Biochemist: The target is a HicB-like antitoxin domain-containing protein from Alphaproteobacteria, and the binder is a 75-residue minibinder.

Target sequence: MAYYTAILHRGGDDSIGVSFPDLPGCIAQGDSVDAALVSAEDAATFHVEGLIEAGEAVPVARSLDALRADPEFFDDFAGNIAVVLVPLTIPSRSVRVNLTFDENLLAAIDRAAERTGASRSGFLADAARAKLTAA

Starting design: SMQEKLDYVVEEGLKFFREEGDMSSAKRLQYIRDNISDPDYLFHGLKKFFKASFKKIKESPKLRKLKRLVDRILN

Here is the predicted structure of the unmutated complex.
């Protein structure tokens, strides 16, 4: 769960606009604060999912203090009606990789995976998690 | 009008991203067009969107042409 800063503004038509300093170009609009925040969560989810699908890095959510101190966002904070934190569950996706293994080791891996009903990639992922945790 | 200029830059951006095969950027730009009606929010969002997008793209004549259009309309 990551928390992204969202800045709310009221427009001339009384609609509510939402922008995300750490998700540049992610914007939302609604007829009320509640509607705008629902739209903002949807927009941020769509934005992040798109970055992940493209294999692009998801920007780190900076602290509110860091964002308020950044001159790039002075205008974004000016005249706001609210600043809120929007929670996002950052989705992960499987990435295809090419690896080279000793032929005999790979056969042993495949036999072990079959014994437990796992795929080759599932077995390797579990082994990697175990190794990472044991360090 | 400002709305006409914003519509034009969105269309040119979508054309660029689709021709380059950058469907992720095209989808995000399309989402902005589909969900933002207020021209001031759209202006601000497009400015941020293109600035971030241009940092990621290798220079080319097509990119320079799009950059000049964006500069003229959003700056």
């Amino acid at each position: 769960m990551a928390y992204y800063t969202a800045i709310l503004h009221r427009g001339g038509d009384d609609s509510i606009g939402v922008s995300f300093p750490d998700l540049p170009g992610c914007i939302a609009q609604g007829d009320s604060v509640d509607a705008a925040l629902v739209s903002a969560e949807d927009a941020a989810t769509f934005h992040v999912e798109g970055l992940i699908e493209a294999g692009e890095a998801v920007p780190v959510a900076r602290s509110l203090d860091a964002l308020r101190a950044d001159p790039e966002f002075f205008d974004d904070f000016a005249g706001n009606i609210a600043v809120v934190l929007v929670p996002l569950t950052i989705p992960s996706r499987s990435v295809r990789v090419n690896l080279t293994f000793d032929e005999n080791l790979l056969a042993a891996i495949d036999r072990a995976a079959e014994r437990t009903g796992a795929s080759r990639s599932g077995f390797l992922a579990d082994a990697a998690r175990a190794k990472l945790t044991a360090a | 009008s400002m709305q006409e200029k914003l519509d034009y830059v969105v269309e040119e951006g979508l054309k660029f991203f689709r021709e380059e095969g950058d469907m992720s950027s095209a989808k995000r730009l399309q989402y902005i067009r589909d969900n933002i009606s207020d021209p001031d929010y759209l202006f601000h969002g497009l400015k941020k969107f293109f600035k971030a997008s241009f940092k990621k793209i290798k220079e080319s004549p097509k990119l320079r042409k799009l950059k000049r259009l964006v500069d003229r309309i959003l700056n």

How does the starting design sit on the target?

Structural biologist: Every structure and outcome I describe is a computed view of the interface, with no lab measurement behind it. The binder's second helix lies against the target helix bearing A43, F46 and H47. The loop that follows meets a target strand at I27, A28 and Q29. The third helix runs from the target's H9 to G17 segment past its P24, within reach of the acidic target residues E56, E72 and D76. This design is our first template, meaning the best so far, on which each step's mutation is made.

Biochemist: The first step is K27R, in the binder's second helix, where lysine forms a salt bridge with target E53. Is the variant worse at binding than the template?

Structural biologist: No, they're predicted to be comparable. Arginine keeps the bridge, and binder Y31 gains a hydrogen bond to the backbone of target A43. One positive side chain seems to serve as well as the other, and the template stays.

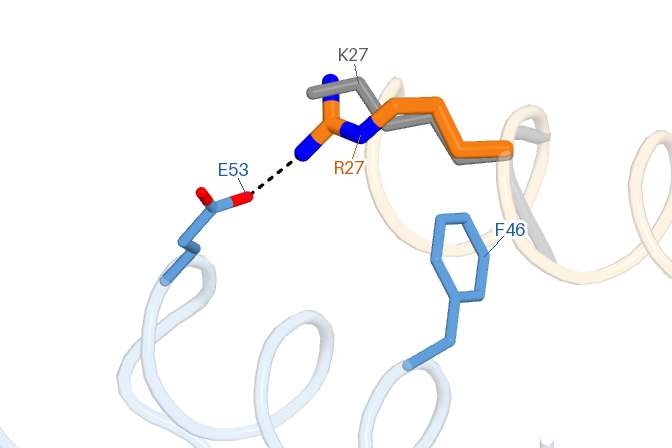
Binder mutation K27R near target F46 and E53, with the old side chain gray, the new one orange and target residues blue. Throughout, dashed lines are the polar contacts of just the one model drawn; the discussion ignores those that don't recur across predictions.

Biochemist: Binder S25, in the same helix, has no steady contact with the target. Explain what S25R does to binding.

Structural biologist: It enhances predicted binding. The arginine forms a salt bridge with target E56, and binder R28 now also rests against target F46. A long, positive side chain probably reaches an acidic partner that serine cannot. S25R joins the template.

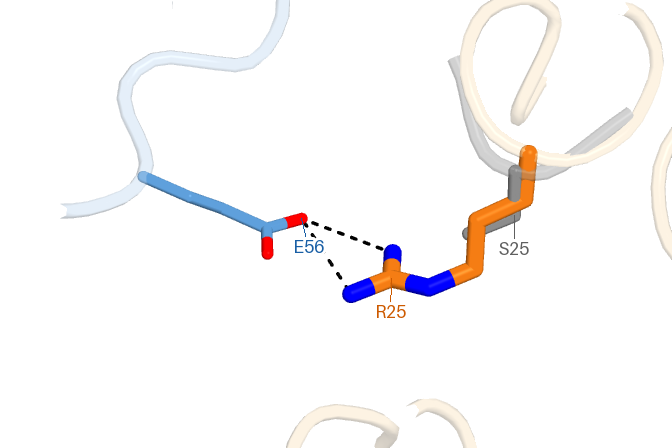
Binder mutation S25R with target E56.

Biochemist: In the binder's loop, I36 sits against target I27 and A28. Does I36V reduce binding?

Structural biologist: No, modelled binding holds. Valine touches the same residues. It is a carbon smaller but branches next to the backbone as isoleucine does, which may preserve the fit. The template keeps I36.

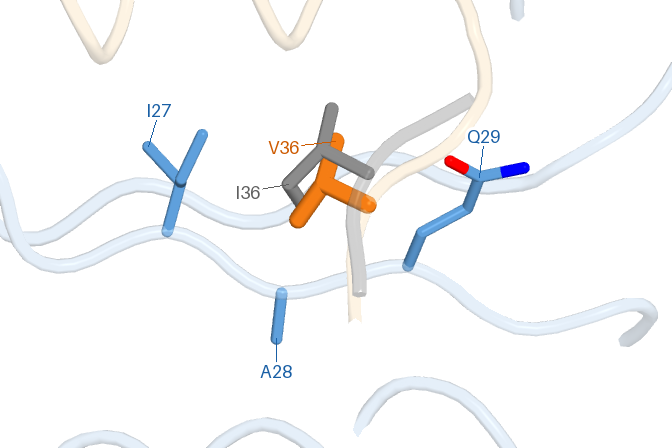
Binder mutation I36V with target I27, A28 and Q29.

Biochemist: K51, in the binder's third helix, makes a salt bridge with target E72. Is binding enhanced by K51N?

Structural biologist: No, it's essentially unaltered in the prediction. Asparagine has no steady target contact, so the bridge appears dispensable, as ion pairs often are when water competes for both partners. The mutation is not kept.

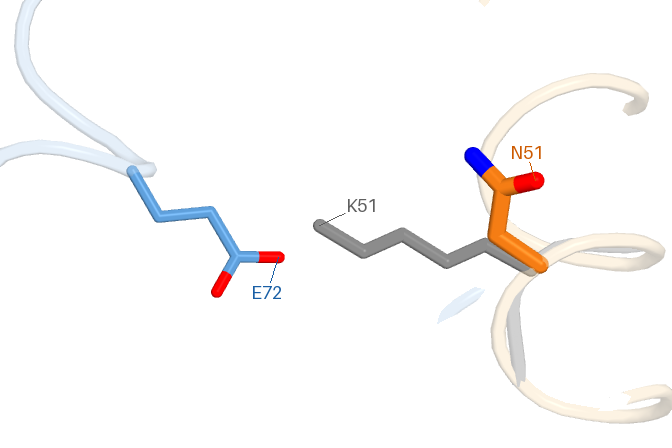
Binder mutation K51N with target E72.

Biochemist: In the current template, binder K27 only grazes target F46 and E53. Does K27P represent an improvement?

Structural biologist: No, a predicted regression. Proline lies against target F46, while binder K48 loses its contact with target P24. Proline lacks the backbone hydrogen that helps hold a helix together, so it probably distorts the second helix. Lysine stays.

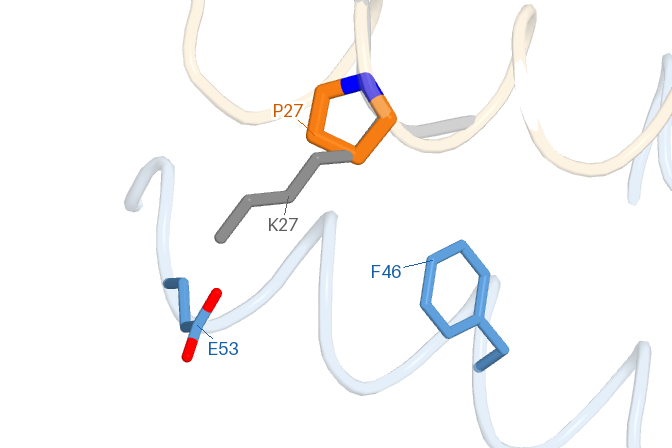
Binder mutation K27P with target F46 and E53.

Biochemist: Binder K48, in the third helix, leans on target P24 and forms a salt bridge with target D76. What's the effect of K48L?

Structural biologist: Negative, and by a large predicted margin. Leucine makes only glancing contact with target P24, G25 and D76. A branched, purely hydrocarbon side chain may be unable to lie along the proline while also suiting the polar surroundings. The template is unchanged.

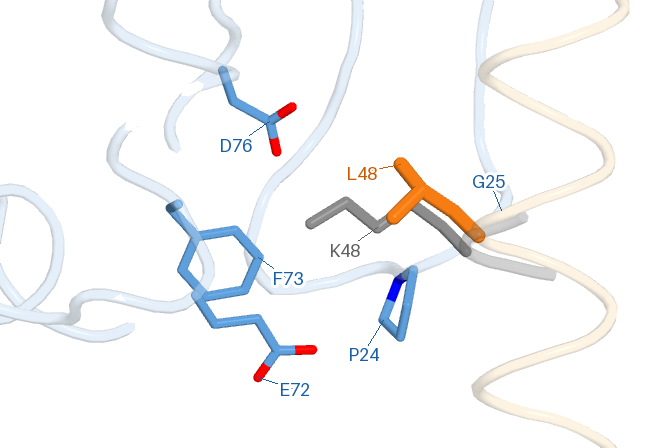
Binder mutation K48L with target P24, G25, E72, F73 and D76.

Biochemist: V10, in the binder's first helix, makes no consistent target contact. Is V10I worse at binding than the template?

Structural biologist: No, their computed binding is comparable. Isoleucine doesn't engage the target either, and a small hydrophobic change away from the interface seems easy to absorb. Valine remains.

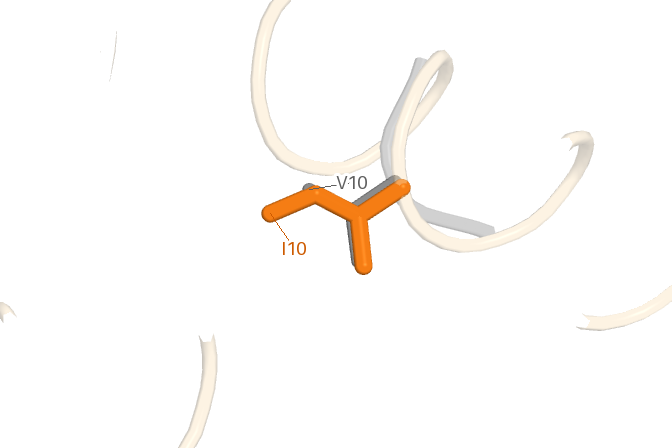
Binder mutation V10I, with no target residue close enough to draw.

Biochemist: Binder G45, in the third helix, just brushes target G25 and I27. Explain what G45L does to binding.

Structural biologist: It severely impairs predicted binding. The variant has no reliable placement on the target, so I can't describe new contacts. My inference is that glycine's lack of a side chain lets the helix approach closely, and leucine gets in the way. Glycine stays.

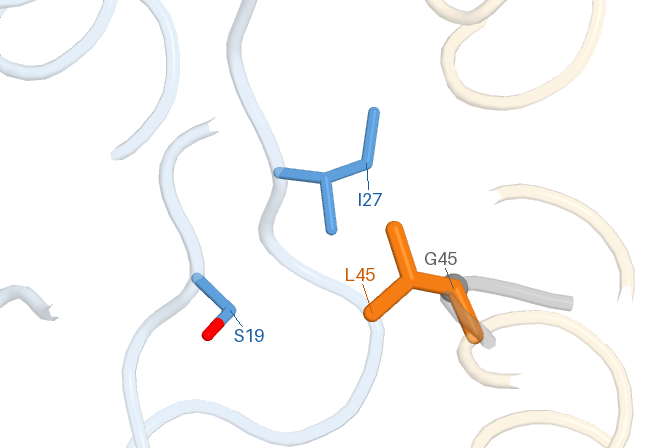
Binder mutation G45L with target S19 and I27.

Biochemist: Back in the binder's loop, I36 contacts target I27 and A28. Does I36L reduce binding?

Structural biologist: Yes, it's predicted to reduce it sharply. Leucine touches those residues and target Q29 too, but binder I32 loses target I27, and binder R28 loses target H47. Since valine is tolerated, shape is the likely issue: leucine branches farther from the backbone and may push the second helix out of position. The template retains isoleucine.

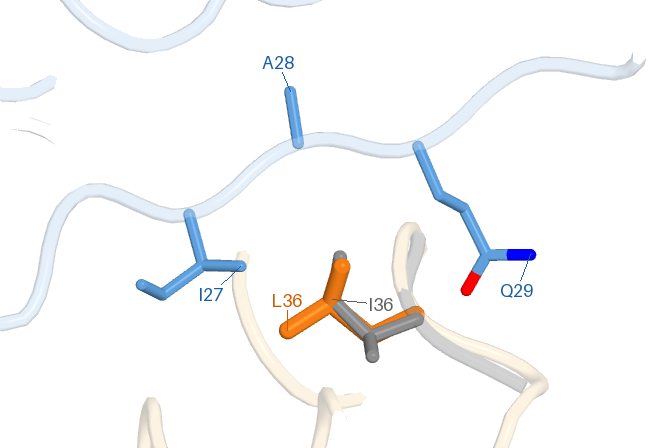
Binder mutation I36L with target I27, A28 and Q29.

Biochemist: Y31, in the binder's second helix, lies against target A43 and F46. Is binding enhanced by Y31R?

Structural biologist: No, it's expected to be essentially unaltered. Arginine covers the same residues, and binder K27 settles against target F46. The hydrocarbon stretch of arginine can apparently stand in for the ring. The template keeps tyrosine.

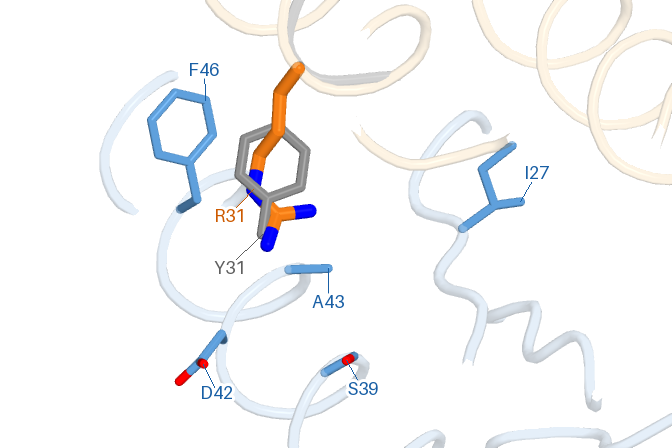
Binder mutation Y31R with target I27, S39, D42, A43 and F46.

Biochemist: The next step returns to binder K48, with its contact to target P24 and bridge to target D76. Is K48Y an improvement?

Structural biologist: No, predicted binding is neither better nor worse. Tyrosine gives up the bridge but rests on target P24, E72 and F73 and hydrogen-bonds to the E72 backbone. Binder H44 also presses against target D76. These contacts may make up for the lost charge. Lysine stays.

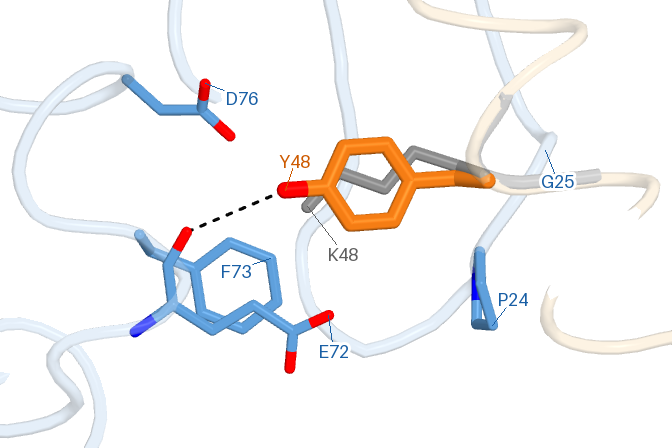
Binder mutation K48Y with target P24, G25, E72, F73 and D76.

Biochemist: And K48Q, replacing that same lysine? What's the effect?

Structural biologist: Neutral, as modelled, so the template stands. Glutamine keeps the contact with target P24 and has no salt bridge. Lysine, tyrosine and glutamine all lie against that proline and carry a polar end, whereas leucine does neither. Those features probably matter more than charge.

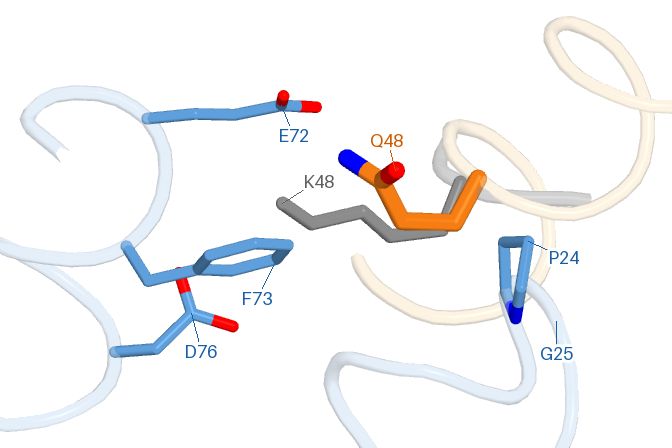
Binder mutation K48Q with target P24, G25, E72, F73 and D76.

Biochemist: F49, in the binder's third helix, only skims target P24 and G25. Is F49E worse at binding than the template?

Structural biologist: Yes, far worse in the prediction. Glutamate lightly touches target P24, G25 and H47, and binder R28 loses its contact with target F46. Those small changes don't explain so large a drop. The ring may support the binder's own core, where burying a charge would be costly. Phenylalanine remains.

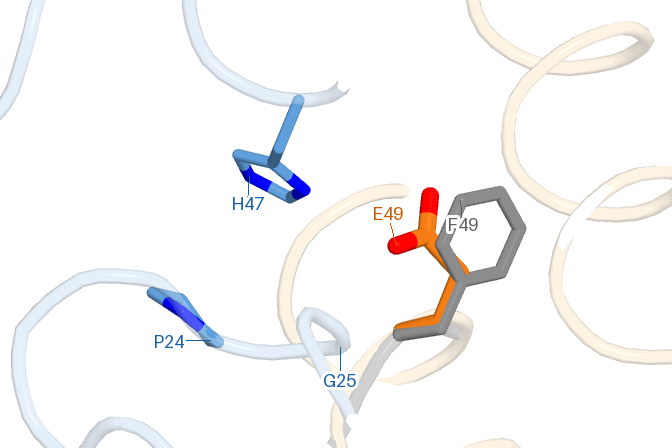
Binder mutation F49E with target P24, G25 and H47.

Biochemist: Binder R28, in the second helix, lies across target F46 and H47 and forms a salt bridge with target E56. Explain what R28P does.

Structural biologist: It greatly impairs computed binding. Proline retains only target H47. Binder S24 trades its hydrogen bond to the target's G50 backbone for one to E56, binder D22 comes close to that same acidic residue, and binder K27 meets target F46. Lost arginine contacts, charge repulsion and a distorted helix could all contribute. Arginine stays.

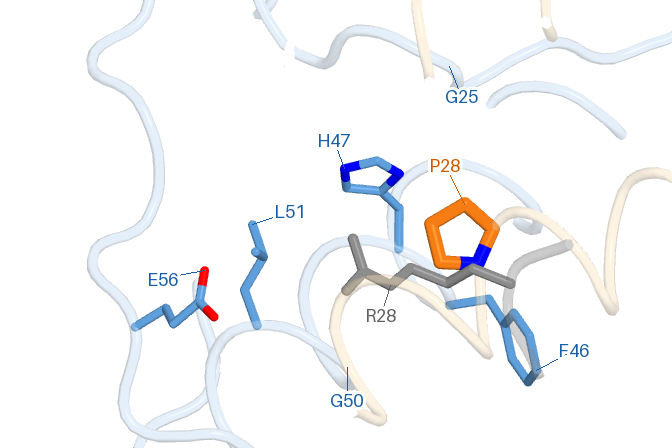
Binder mutation R28P with target G25, F46, H47, G50, L51 and E56.

Biochemist: Y41, in the binder's third helix, hydrogen-bonds to the backbone of target H9, G11, S15 and G17, and rests against target I16, G17 and Q29. Does Y41F reduce binding?

Structural biologist: No, it increases predicted binding. Those hydrogen bonds go with the hydroxyl, but the ring nestles against target H9, R10, G11, I16, G17 and Q29. Binder D38 also gains a hydrogen bond to the backbone of target G12. A buried hydroxyl must shed water and meet strict geometry, so the plain ring may settle in more easily. Y41F is carried forward alongside S25R.

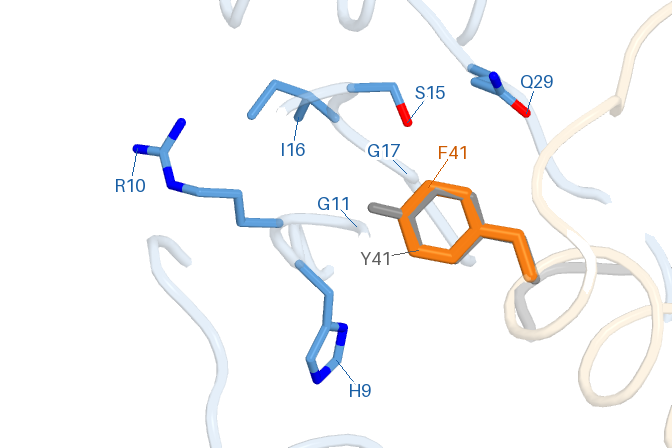
Binder mutation Y41F with target H9, R10, G11, S15, I16, G17 and Q29.

Biochemist: With binder F41 now occupying that site, is binding enhanced by F41A?

Structural biologist: No, it's predicted to be diminished. Alanine merely grazes target I27, and binder H44 loses its hydrogen bond to target D76. New contacts appear from binder R28, S37 and D38 to target G50, D13 and G11, respectively, but they apparently can't replace the ring. The template keeps F41.

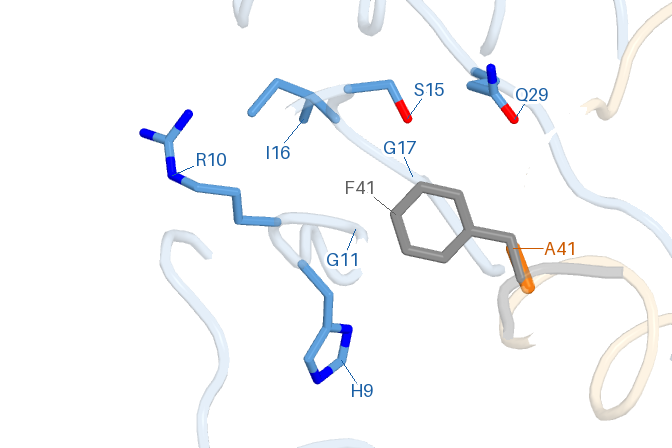
Binder mutation F41A with target H9, R10, G11, S15, I16, G17 and Q29.

Biochemist: In this template, binder K27 again forms a salt bridge with target E53. Does K27L represent an improvement?

Structural biologist: No, modelled binding is neither better nor worse. Leucine just brushes target F46, and both the bridge and the hydrogen bond from binder H44 to target D76 disappear. Neither looks essential, which supports a backbone explanation for proline's effect at this position. Lysine remains.

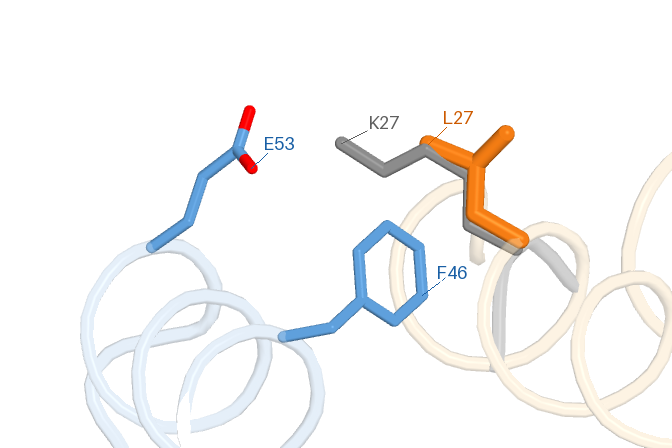
Binder mutation K27L with target F46 and E53.

Biochemist: F41P replaces the binder's ring where it meets the target's H9 to G17 segment and Q29. What's the effect?

Structural biologist: Negative, by prediction. Proline contacts only target G17. Binder R28 gains a salt bridge to target E56 and binder D38 a hydrogen bond to target S15, while binder H44 loses its bond to target D76. As with alanine, a small side chain probably leaves the site underfilled. The template is unchanged.

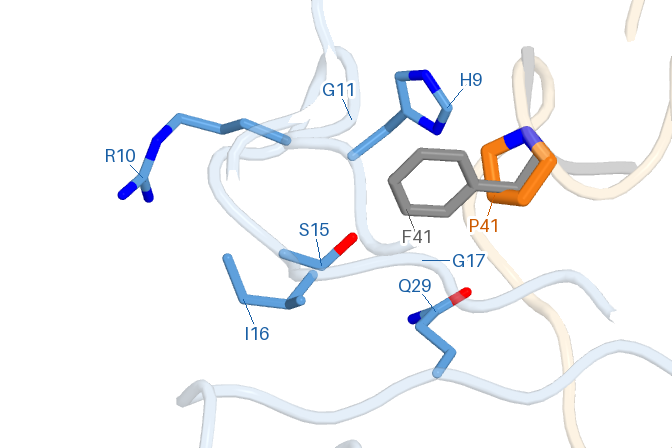
Binder mutation F41P with target H9, R10, G11, S15, I16, G17 and Q29.

Biochemist: I32, in the binder's second helix, rests on target I27. Is I32V worse at binding than the template?

Structural biologist: No, they're comparable as computed. Valine still reaches target I27, so the smaller hydrophobic side chain seems sufficient. Isoleucine stays.

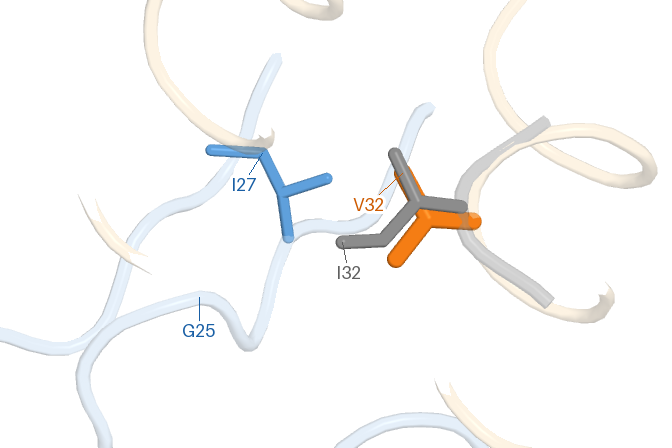
Binder mutation I32V with target G25 and I27.

Biochemist: Which design comes out best overall?

Structural biologist: The one carrying S25R and Y41F. It is predicted to bind far better than the starting design, and its interface is modelled with confidence.

Final design: SMQEKLDYVVEEGLKFFREEGDMSRAKRLQYIRDNISDPDFLFHGLKKFFKASFKKIKESPKLRKLKRLVDRILN

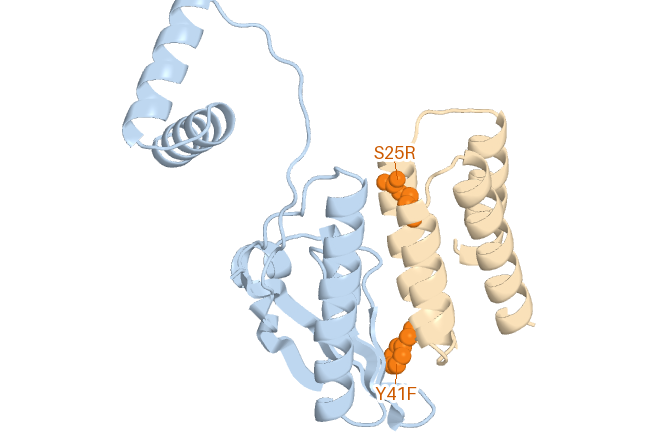
The whole final complex, with the target pale blue, the binder pale orange and the changed binder side chains R25 and F41 as orange spheres.

Biochemist: So what does this target want from a binder?

Structural biologist: The predictions favor an aromatic ring at binder position 41, against the target's H9 to G17 segment and Q29, with phenylalanine ahead of tyrosine, alanine and proline. They also favor arginine at binder position 25, within reach of target E56. Other salt bridges appear less valuable, since those from binder positions 27, 48 and 51 can each be given up.

Around target I27, the predictions favor isoleucine or valine at binder positions 32 and 36, and glycine at 45. Against the target helix, they support keeping binder R28 and accept tyrosine or arginine at 31. Near target P24, binder position 48 seems to need a long side chain with a polar end, and 49 is best left as phenylalanine.

They argue against proline at binder positions 27 and 28, leucine at 36, 45 or 48, and glutamate at 49. Binder G45 and F49 deserve particular care: they hardly touch the target, yet adding bulk at the first or a negative charge at the second carries a large predicted cost.